A tyrosine, offering both a flat aromatic ring and a hydrogen-bonding hydroxyl, is the most distinctive residue of the site considered here. It belongs to an aspartyl/asparaginyl/proline hydroxylase domain-containing protein from Phytophthora fragariae, the target of a 63-residue minibinder.

Target sequence (possibly one domain of the protein): MALLNRKAYKKLKDEATLLIKKFHMRWQPNQWAALKSLPGGEEQDPHRDIPAVEIGKARKKFSEIQAGLIVGLTENPKLVLYPKCFAVADPRRRTEVLLGAGDCVIFRGDVIHSGAAFTELNYRIHCVLTIKGIKWGADATEFAPPPAYKCEFCPFMAPTKLQVSNHKRGCLRNPARAANRARDRDLNEKGKF

Starting binder: MEIIKKFDDFFIISFKTPLPESEFDQLLQLLEDESLPYRDHGRNQFRFKLNDDGFEFVVPFPF

Computed backbone of the complex, before any changes:
């Protein structure tokens, strides 16, 4: 049973690789993995799977871009993307891309994305599409912060100027940092994460 | 399809997996069986590298 099931995984990889090469022959699928998402989990923090330095090498040396691949295995797979966000994750650009079981999506490797939250158990296959001629390093995820607009009175930061403006209207000048630490301590005492 | 020369454009390529339904179901069953122990409340997503000996649990990232 297990050997037959592993043949299906190998066949998926082999057949998908043939199709990927038809899209772009310099793409090399790498770091194949399965993802299991439990219901009730939180959306991942926005990130890139490929470090900015490696993105830059591909662009400078070959005028190429790496990519990510997601293969949906269960019903209602989805991927969260931040279109036109390459370094900072603007929450206003957050977009859900819906898949069906057996659907494959290739997305641009420098676009910020997140693993979605699911209400049902969800399985996906993932890999990175690296560029032939550029040595792939170890797995390295780089988190993308939200755009930082700072309150002029306290350390409060928000993704938009409007959010900072709204905060400043009610800002107590002191409490934002203390309130954040109190919430963190309370969560740690409850043993929840 | 010429996607590489449009770095400033957002792009997504969608296609159907070439794997027949019966083999697709076998793959899903494998993942369910091999990942059964990984259901900890403090961790909501698990990543497994497939190698010749089976699934290797890889600590989730970016979280």
């Amino acid at each position: 049973m297990a050997l037959l099931n592993r043949k299906a995984y190998k066949k998926l990889k082999d057949e998908a690789t043939l199709l990927i090469k038809k899209f772009h022959m310099r793409w090399q699928p790498n770091q194949w993995a399965a993802l299991k998402s439990l219901p009730g989990g939180e959306e991942q923090d926005p990130h890139r799977d490929i470090p900015a330095v490696e993105i830059g090498k591909a662009r400078k040396k070959f005028s190429e871009i790496q990519a990510g691949l997601i293969v949906g295995l269960t019903e209602n797979p989805k991927l969260v993307l931040y279109p036109k966000c390459f370094a900072v994750a603007d929450p206003r650009r957050r977009t859900e891309v819906l898949l069906g079981a057996g659907d494959c999506v290739i997305f641009r490797g420098d676009v910020i994305h997140s693993g979605a939250a699911f209400t049902e158990l969800n399985y996906r296959i993932h890999c990175v599409l690296t560029i032939k001629g550029i040595k792939w390093g170890a797995d390295a995820t780089e988190f993308a912060p939200p755009p930082a607009y700072k309150c002029e009175f306290c350390p409060f930061m928000a993704p938009t100027k409007l959010q900072v403006s709204n905060h400043k209207r009610g800002c107590l000048r002191n409490p934002a940092r203390a309130a954040n630490r109190a919430r963190d301590r309370d969560l740690n005492e409850k043993g929840k994460f | 399809m010429e996607i590489i020369k449009k770095f400033d454009d957002f792009f997504i390529i969608s296609f159907k997996t070439p794997l027949p339904e019966s083999e697709f179901d076998q793959l899903l069953q494998l993942l369910e069986d091999e990942s059964l122990p990984y259901r900890d409340h403090g961790r909501n997503q698990f990543r497994f590298k497939l190698n010749d000996d089976g699934f290797e649990f890889v600590v989730p990232f970016p979280f």

That tyrosine, the target's Tyr123, lies under the binder's helix, while the binder's strands pair with target strands around Ala34 and Ile106. All structures and effects on binding described here are a prediction model's estimates, and none has been measured. Each variant is built on the best design so far, called the current lead, and compared with it.

## Variant 1: Strand and loop positions

Together, F11R, R47D, F48W and D53N are expected to reduce affinity sharply. In the starting binder, strand residues Arg47 and Phe48 lie against the target's Ala33 to Leu35, Phe11 grazes Ile106 to Arg108, and the backbone of loop residue Asp53 bonds to Arg6. The model cannot place the variant reliably, so the cause stays unclear. The starting design remains the current lead.

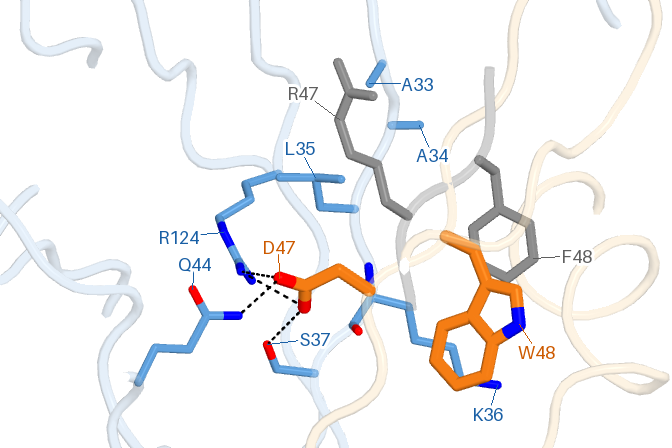
R47D and F48W near the target's Ala33 to Ser37, with old side chains in gray, new ones in orange and target residues in blue. The close-ups each come from a single predicted structure, whose polar contacts are dashed; only those that persist from model to model count as bonds in the text.

## Variant 2: A hydroxyl at position 48

F48Y gives a predicted loss and is dropped. The binder's Tyr48 keeps the backbone hydrogen bond to the target's Ala34, but no longer rests against that residue, and the binder shifts. The nonpolar surroundings of Ala34 may have little room for a larger, more polar ring.

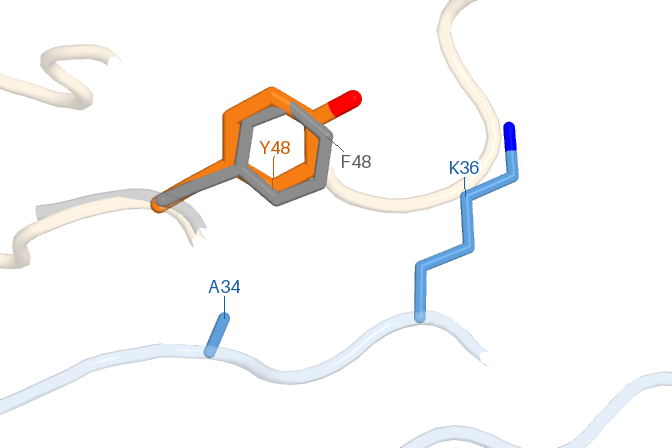
F48Y beside the target's Ala34 and Lys36.

## Variant 3: The loop at position 44

N44I is expected to enhance affinity. Like asparagine, the binder's Ile44 touches the target's Gly41 and makes a backbone hydrogen bond with Leu38, but it also nestles against Leu38. A branched hydrocarbon probably suits that leucine better than an amide does. This variant becomes the current lead.

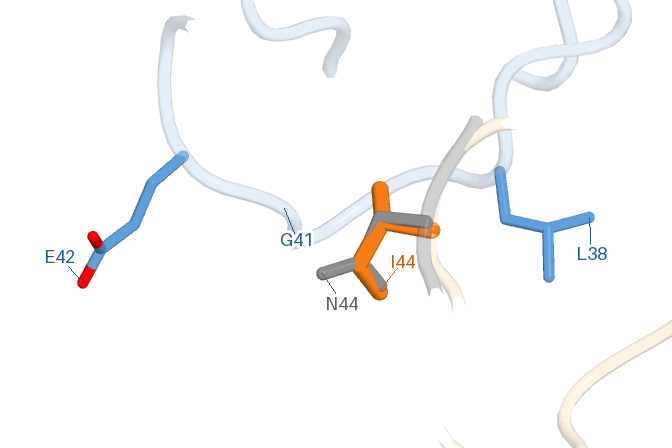
N44I with the target's Leu38, Gly41 and Glu42.

## Variant 4: Positions 8, 15, 30 and 55

The combination D8F, F15M, L30P and F55L comes out behind in the prediction and is set aside. In a shifted pose, the binder's Met15 gives up phenylalanine's contacts with the target's Phe23, Leu69 and Ile106, reaching Leu12, Ala16 and Val71 instead. Phe8 finds no lasting partner, and Leu55 moves from the target's Ala34 to Leu4. Pro30 only brushes the target and may distort the binder's helix, but no single cause can be isolated.

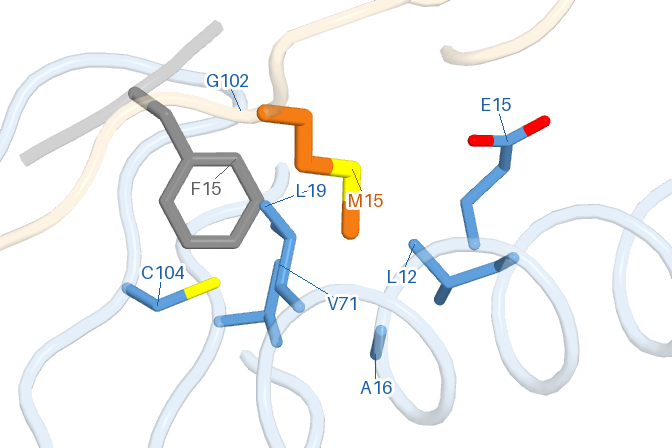
F15M near the target's Leu12, Ala16, Val71 and Cys104, with the old binder laid onto the new pose.

## Variant 5: Methionine alone

With F15M by itself, the binder is less likely to bind, by the model. This loop position again leaves the target's Phe23, Leu69 and Ile106, now for Glu15, Ala16 and Val71, and its backbone hydrogen bond moves from Cys104 to Gly102. In this background, the flexible chain apparently fails to make up for the ring's hydrophobic contacts. The current lead keeps Phe15.

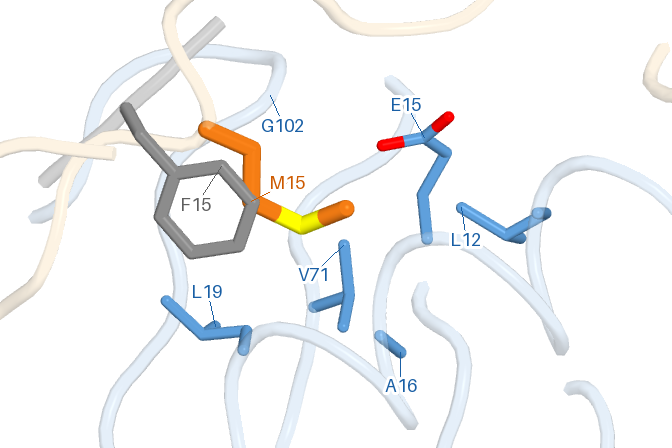
F15M near the target's Glu15, Ala16, Leu19 and Gly102, with the old binder laid onto the new pose.

## Variant 6: Positions 11, 31 and 63

F11V, L31I and F63G bring a predicted gain. The binder's Val11 trades the ring's packing against the target's Trp27, Phe107 and Arg108 for a backbone hydrogen bond with Arg108, consistent with valine's preference for strands. In the helix, Ile31 keeps the target's Ala34 and Tyr123 and adds Ile125. Terminal Gly63 bonds through its backbone to Gln44 and His47, where phenylalanine had rested. The credit cannot be divided, and all three are carried forward.

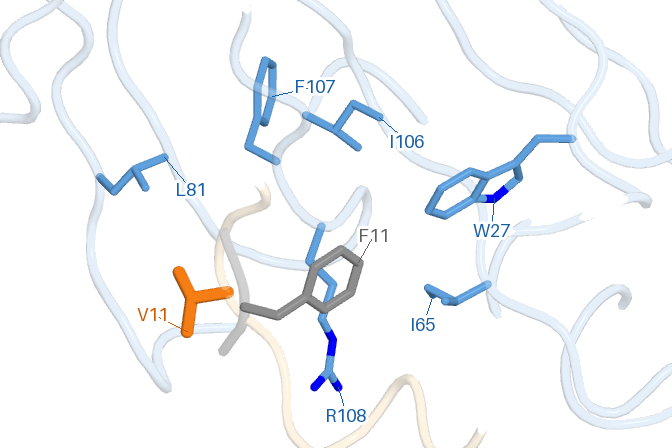
F11V with the target's Trp27, Ile106, Phe107 and Arg108.

## Variant 7: Two threonines and an isoleucine

F7T, L50I and G54T together are expected to hurt, and the set is discarded. The binder's Thr7 loses the ring's contacts with the target's His24 and Ile65, and Thr54 makes no stable contact. On the strand, Ile50 retains Tyr9 and Trp32 to Ala34, but loses Ile125 and a backbone hydrogen bond to Tyr9. Any of these changes could contribute.

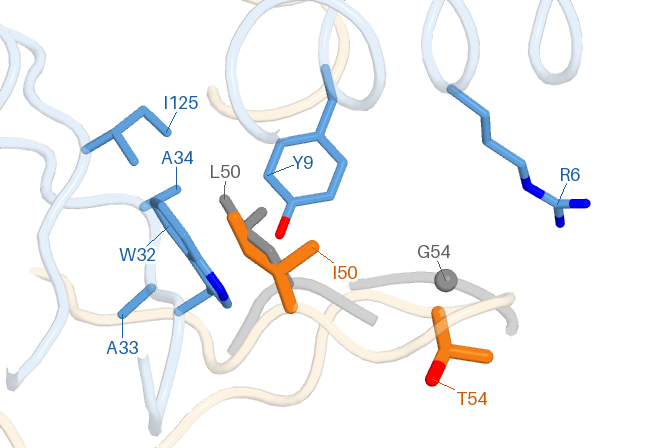
L50I and G54T near the target's Arg6, Tyr9, Trp32 and Ile125.

## Variant 8: Positions 28 and 50

Pairing L28A with L50I is expected to help, and both enter the current lead. The binder's Ile50 makes the same contacts as in variant 7, suggesting that the threonines were the liability there. In the helix, Ala28 releases the target's Thr74 but keeps Tyr123, while neighboring Leu27 gains Ala8 and Leu73 and loses Ile125. The smaller side chain may let the helix settle differently, though neither substitution is tested alone.

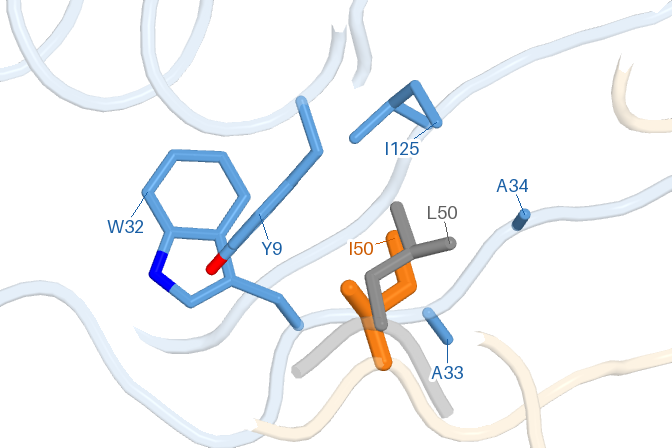
L50I among the target's Tyr9, Trp32, Ala33, Ala34 and Ile125.

## Variant 9: Positions 9, 15, 47 and 63

The variant with D9E, F15M, R47Q and G63H comes out ahead in the prediction and becomes the current lead. The pose shifts. Where aspartate had no lasting partner, the binder's longer Glu9 touches the target's Pro83, Arg108 and Val111, bonding to the backbones of Lys84 and Arg108. Gln47 lies against Leu35 rather than Ala33, and His63 meets Glu42 and bonds to the backbone of Glu43.

The binder's Met15 sits among the target's Leu12, Glu15, Ala16, Val71 and Cys104. Since it gave a predicted loss alone, it either suits this new background or is outweighed by its companions.

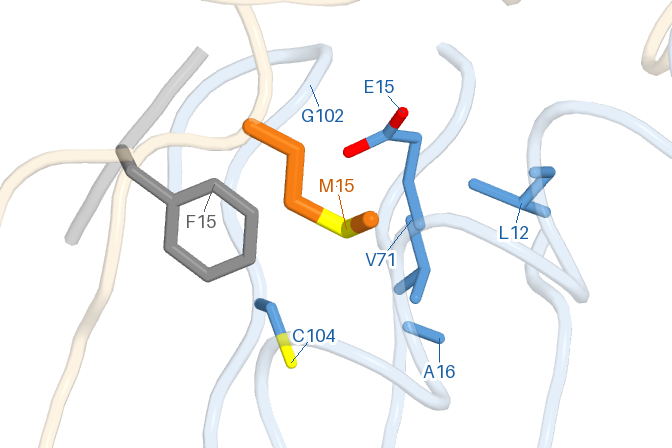
F15M near the target's Leu12, Ala16, Val71 and Cys104, with the old binder laid onto the new pose.

## Variant 10: A ring at position 50

I50Y is expected to reduce affinity, so Ile50 stays. The binder's tyrosine keeps the target's Tyr9 and the backbone bond to Trp32, but loses the packing against Trp32, Ala33 and Ala34. The binder's Phe55 also leaves Ala34. This niche seems to fit a compact aliphatic side chain better than a long, rigid ring.

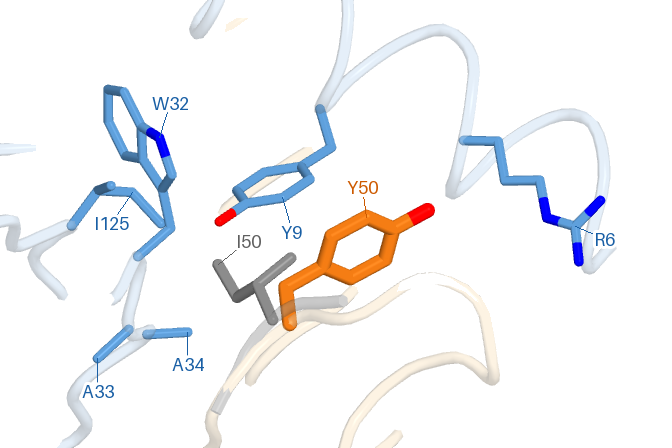
I50Y beside the target's Tyr9, Trp32, Ala33 and Ala34.

## Variant 11: Positions 10 and 16

F10Y and K16R leave predicted affinity about the same and are not adopted. The binder's Tyr10 covers the same target residues as phenylalanine, Leu81, Val97, Val105 and Phe107, so the ring appears to be what matters. In the loop, Arg16 bonds to the backbone of the target's Ala101, which lysine only skimmed, without evident benefit.

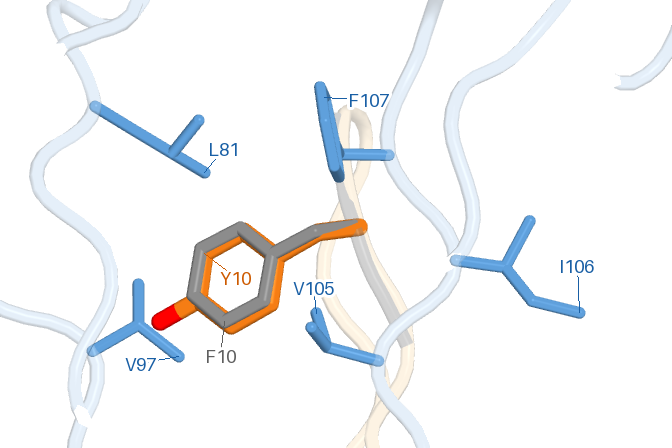
F10Y against the target's Leu81, Val97, Val105 and Phe107.

## Variant 12: Helix positions 23 and 31

With E23G and I31Y, the binder is far less likely to bind, by the model, which finds no reliable placement for it. Glycine removes the binder's salt bridge to the target's Lys11 and tends to loosen helices. Tyrosine may crowd the space beside the target's Ala34 and Tyr123 that Ile31 fills. Either could be responsible, and neither is kept.

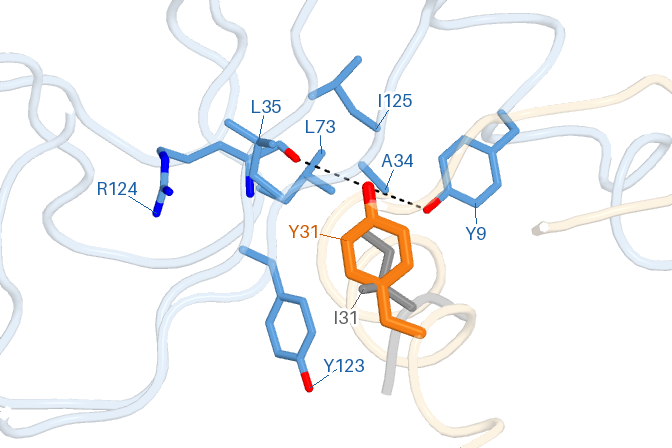
I31Y near the target's Ala34, Leu73, Tyr123 and Ile125.

## Variant 13: Helix position 35

S35Q produces a large predicted loss and is rejected. The binder's Ser35 hydrogen-bonds to the target's Lys36, whereas glutamine holds no stable contact. The binder shifts, and its Ile44 and Phe46 lose their backbone bonds to the target's Leu38 and Lys36. The longer side chain probably does not fit here and disturbs the adjacent strand pairing.

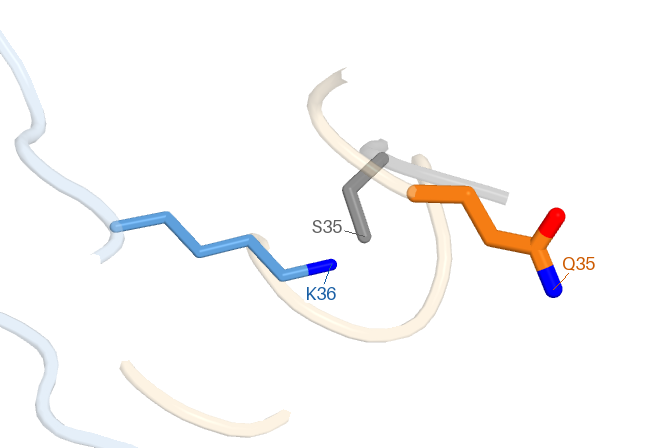
S35Q beside the target's Lys36.

## Variant 14: Positions 3, 26, 32 and 50

I3T, Q26F, E32P and I50Y are expected to hurt severely, and the current lead stands. In that lead, Ile3 touches the target's Phe23, Gln26 skims the helix around Asn5, and Glu32 bonds to both Lys36 and Tyr123. Proline cannot make those side-chain bonds and may bend the binder's helix, while I50Y was already unfavorable alone. With no dependable model of this complex, these reasons remain conjecture.

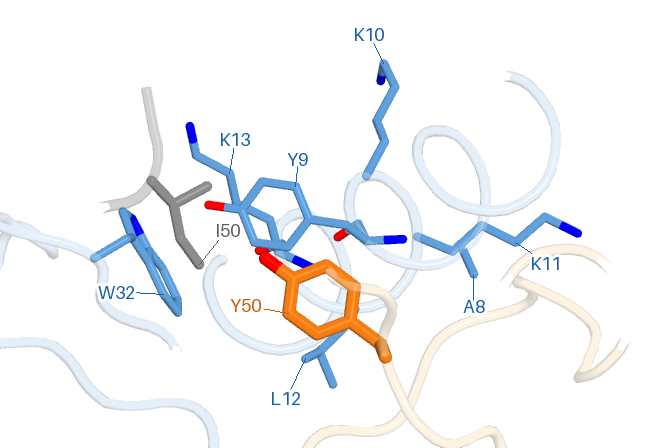
I50Y near the target's Tyr9 and Trp32, with the variant laid onto the earlier design's pose.

## Variant 15: Helix position 27

L27M makes no appreciable difference to the prediction, and leucine is retained. The binder's Met27 keeps the target's Tyr9 and Leu73, exchanging Ala8 and Leu12 for Ile125. This hydrophobic patch seems to accept either shape.

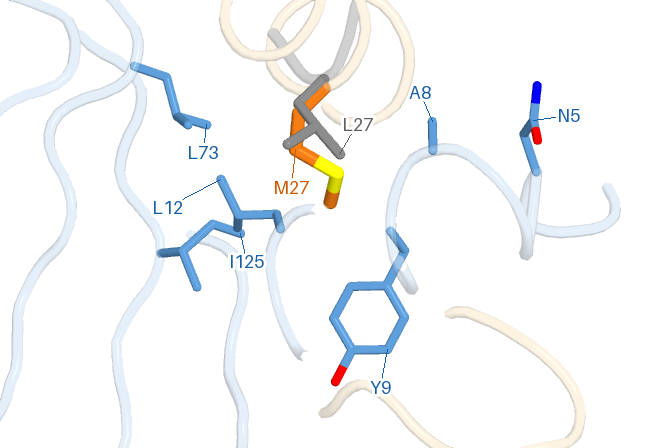
L27M among the target's Ala8, Tyr9, Leu12, Leu73 and Ile125.

## Variant 16: Helix positions 32 and 33

E32Q with D33E comes out level in the prediction and is not carried forward. The binder's Gln32 replaces the salt bridge to the target's Lys36 with a hydrogen bond and keeps its hold on Tyr123, so the charge appears dispensable. Glu33 only brushes the target's Met1 and Asn5.

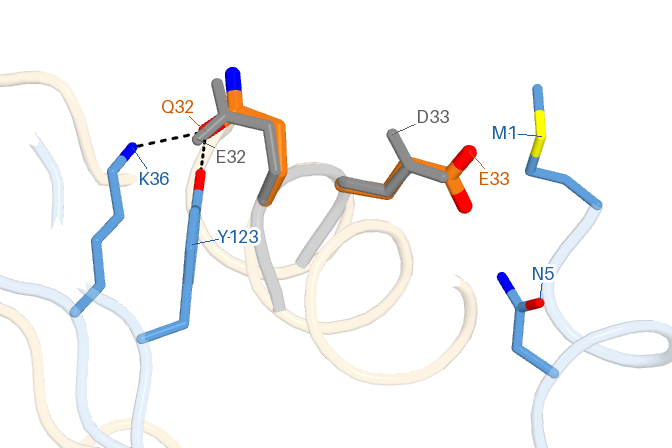
E32Q and D33E with the target's Met1, Asn5, Lys36 and Tyr123.

## What the predictions favor

The best design is variant 9, which comes out far ahead of the start in the prediction, with a confidently modelled interface. It carries D9E, F11V, F15M, L28A, L31I, N44I, R47Q, L50I and F63H.

Final binder: MEIIKKFDEFVIISMKTPLPESEFDQLAQLIEDESLPYRDHGRIQFQFKINDDGFEFVVPFPH

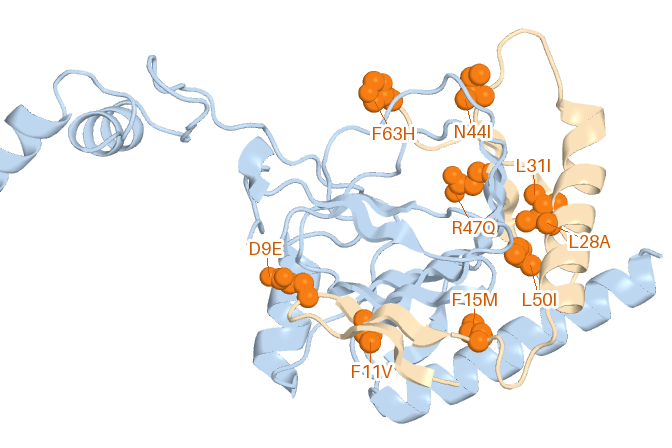
The final complex, with the target in pale blue, the binder in pale orange and side chains that differ from the start as orange spheres.

The predictions favor a binder that pairs its backbone with two stretches of the target, Trp32 to Leu38 and Gly102 to Arg108. Along the first, they favor a branched hydrophobic residue at binder position 44, phenylalanine at 48 and a compact aliphatic residue at 50. Along the second, the best design has an aromatic ring at 10 and valine at 11, flanked by Glu9 and Met15. The last three arrived with other substitutions, and methionine's value may depend on its background.

In the binder's helix, the model favors leucine or methionine at 27, alanine and isoleucine at 28 and 31 against the target's Tyr123, and glutamate or glutamine at 32 to link Tyr123 with Lys36. The small Ser35 and the salt bridge from Glu23 to the target's Lys11 look worth preserving.

The clearest things to avoid are glutamine at binder position 35 and tyrosine at 48 or 50, each a predicted loss alone. Proline or glycine in the helix and tyrosine at 31 also warrant caution, though they appear only in combinations.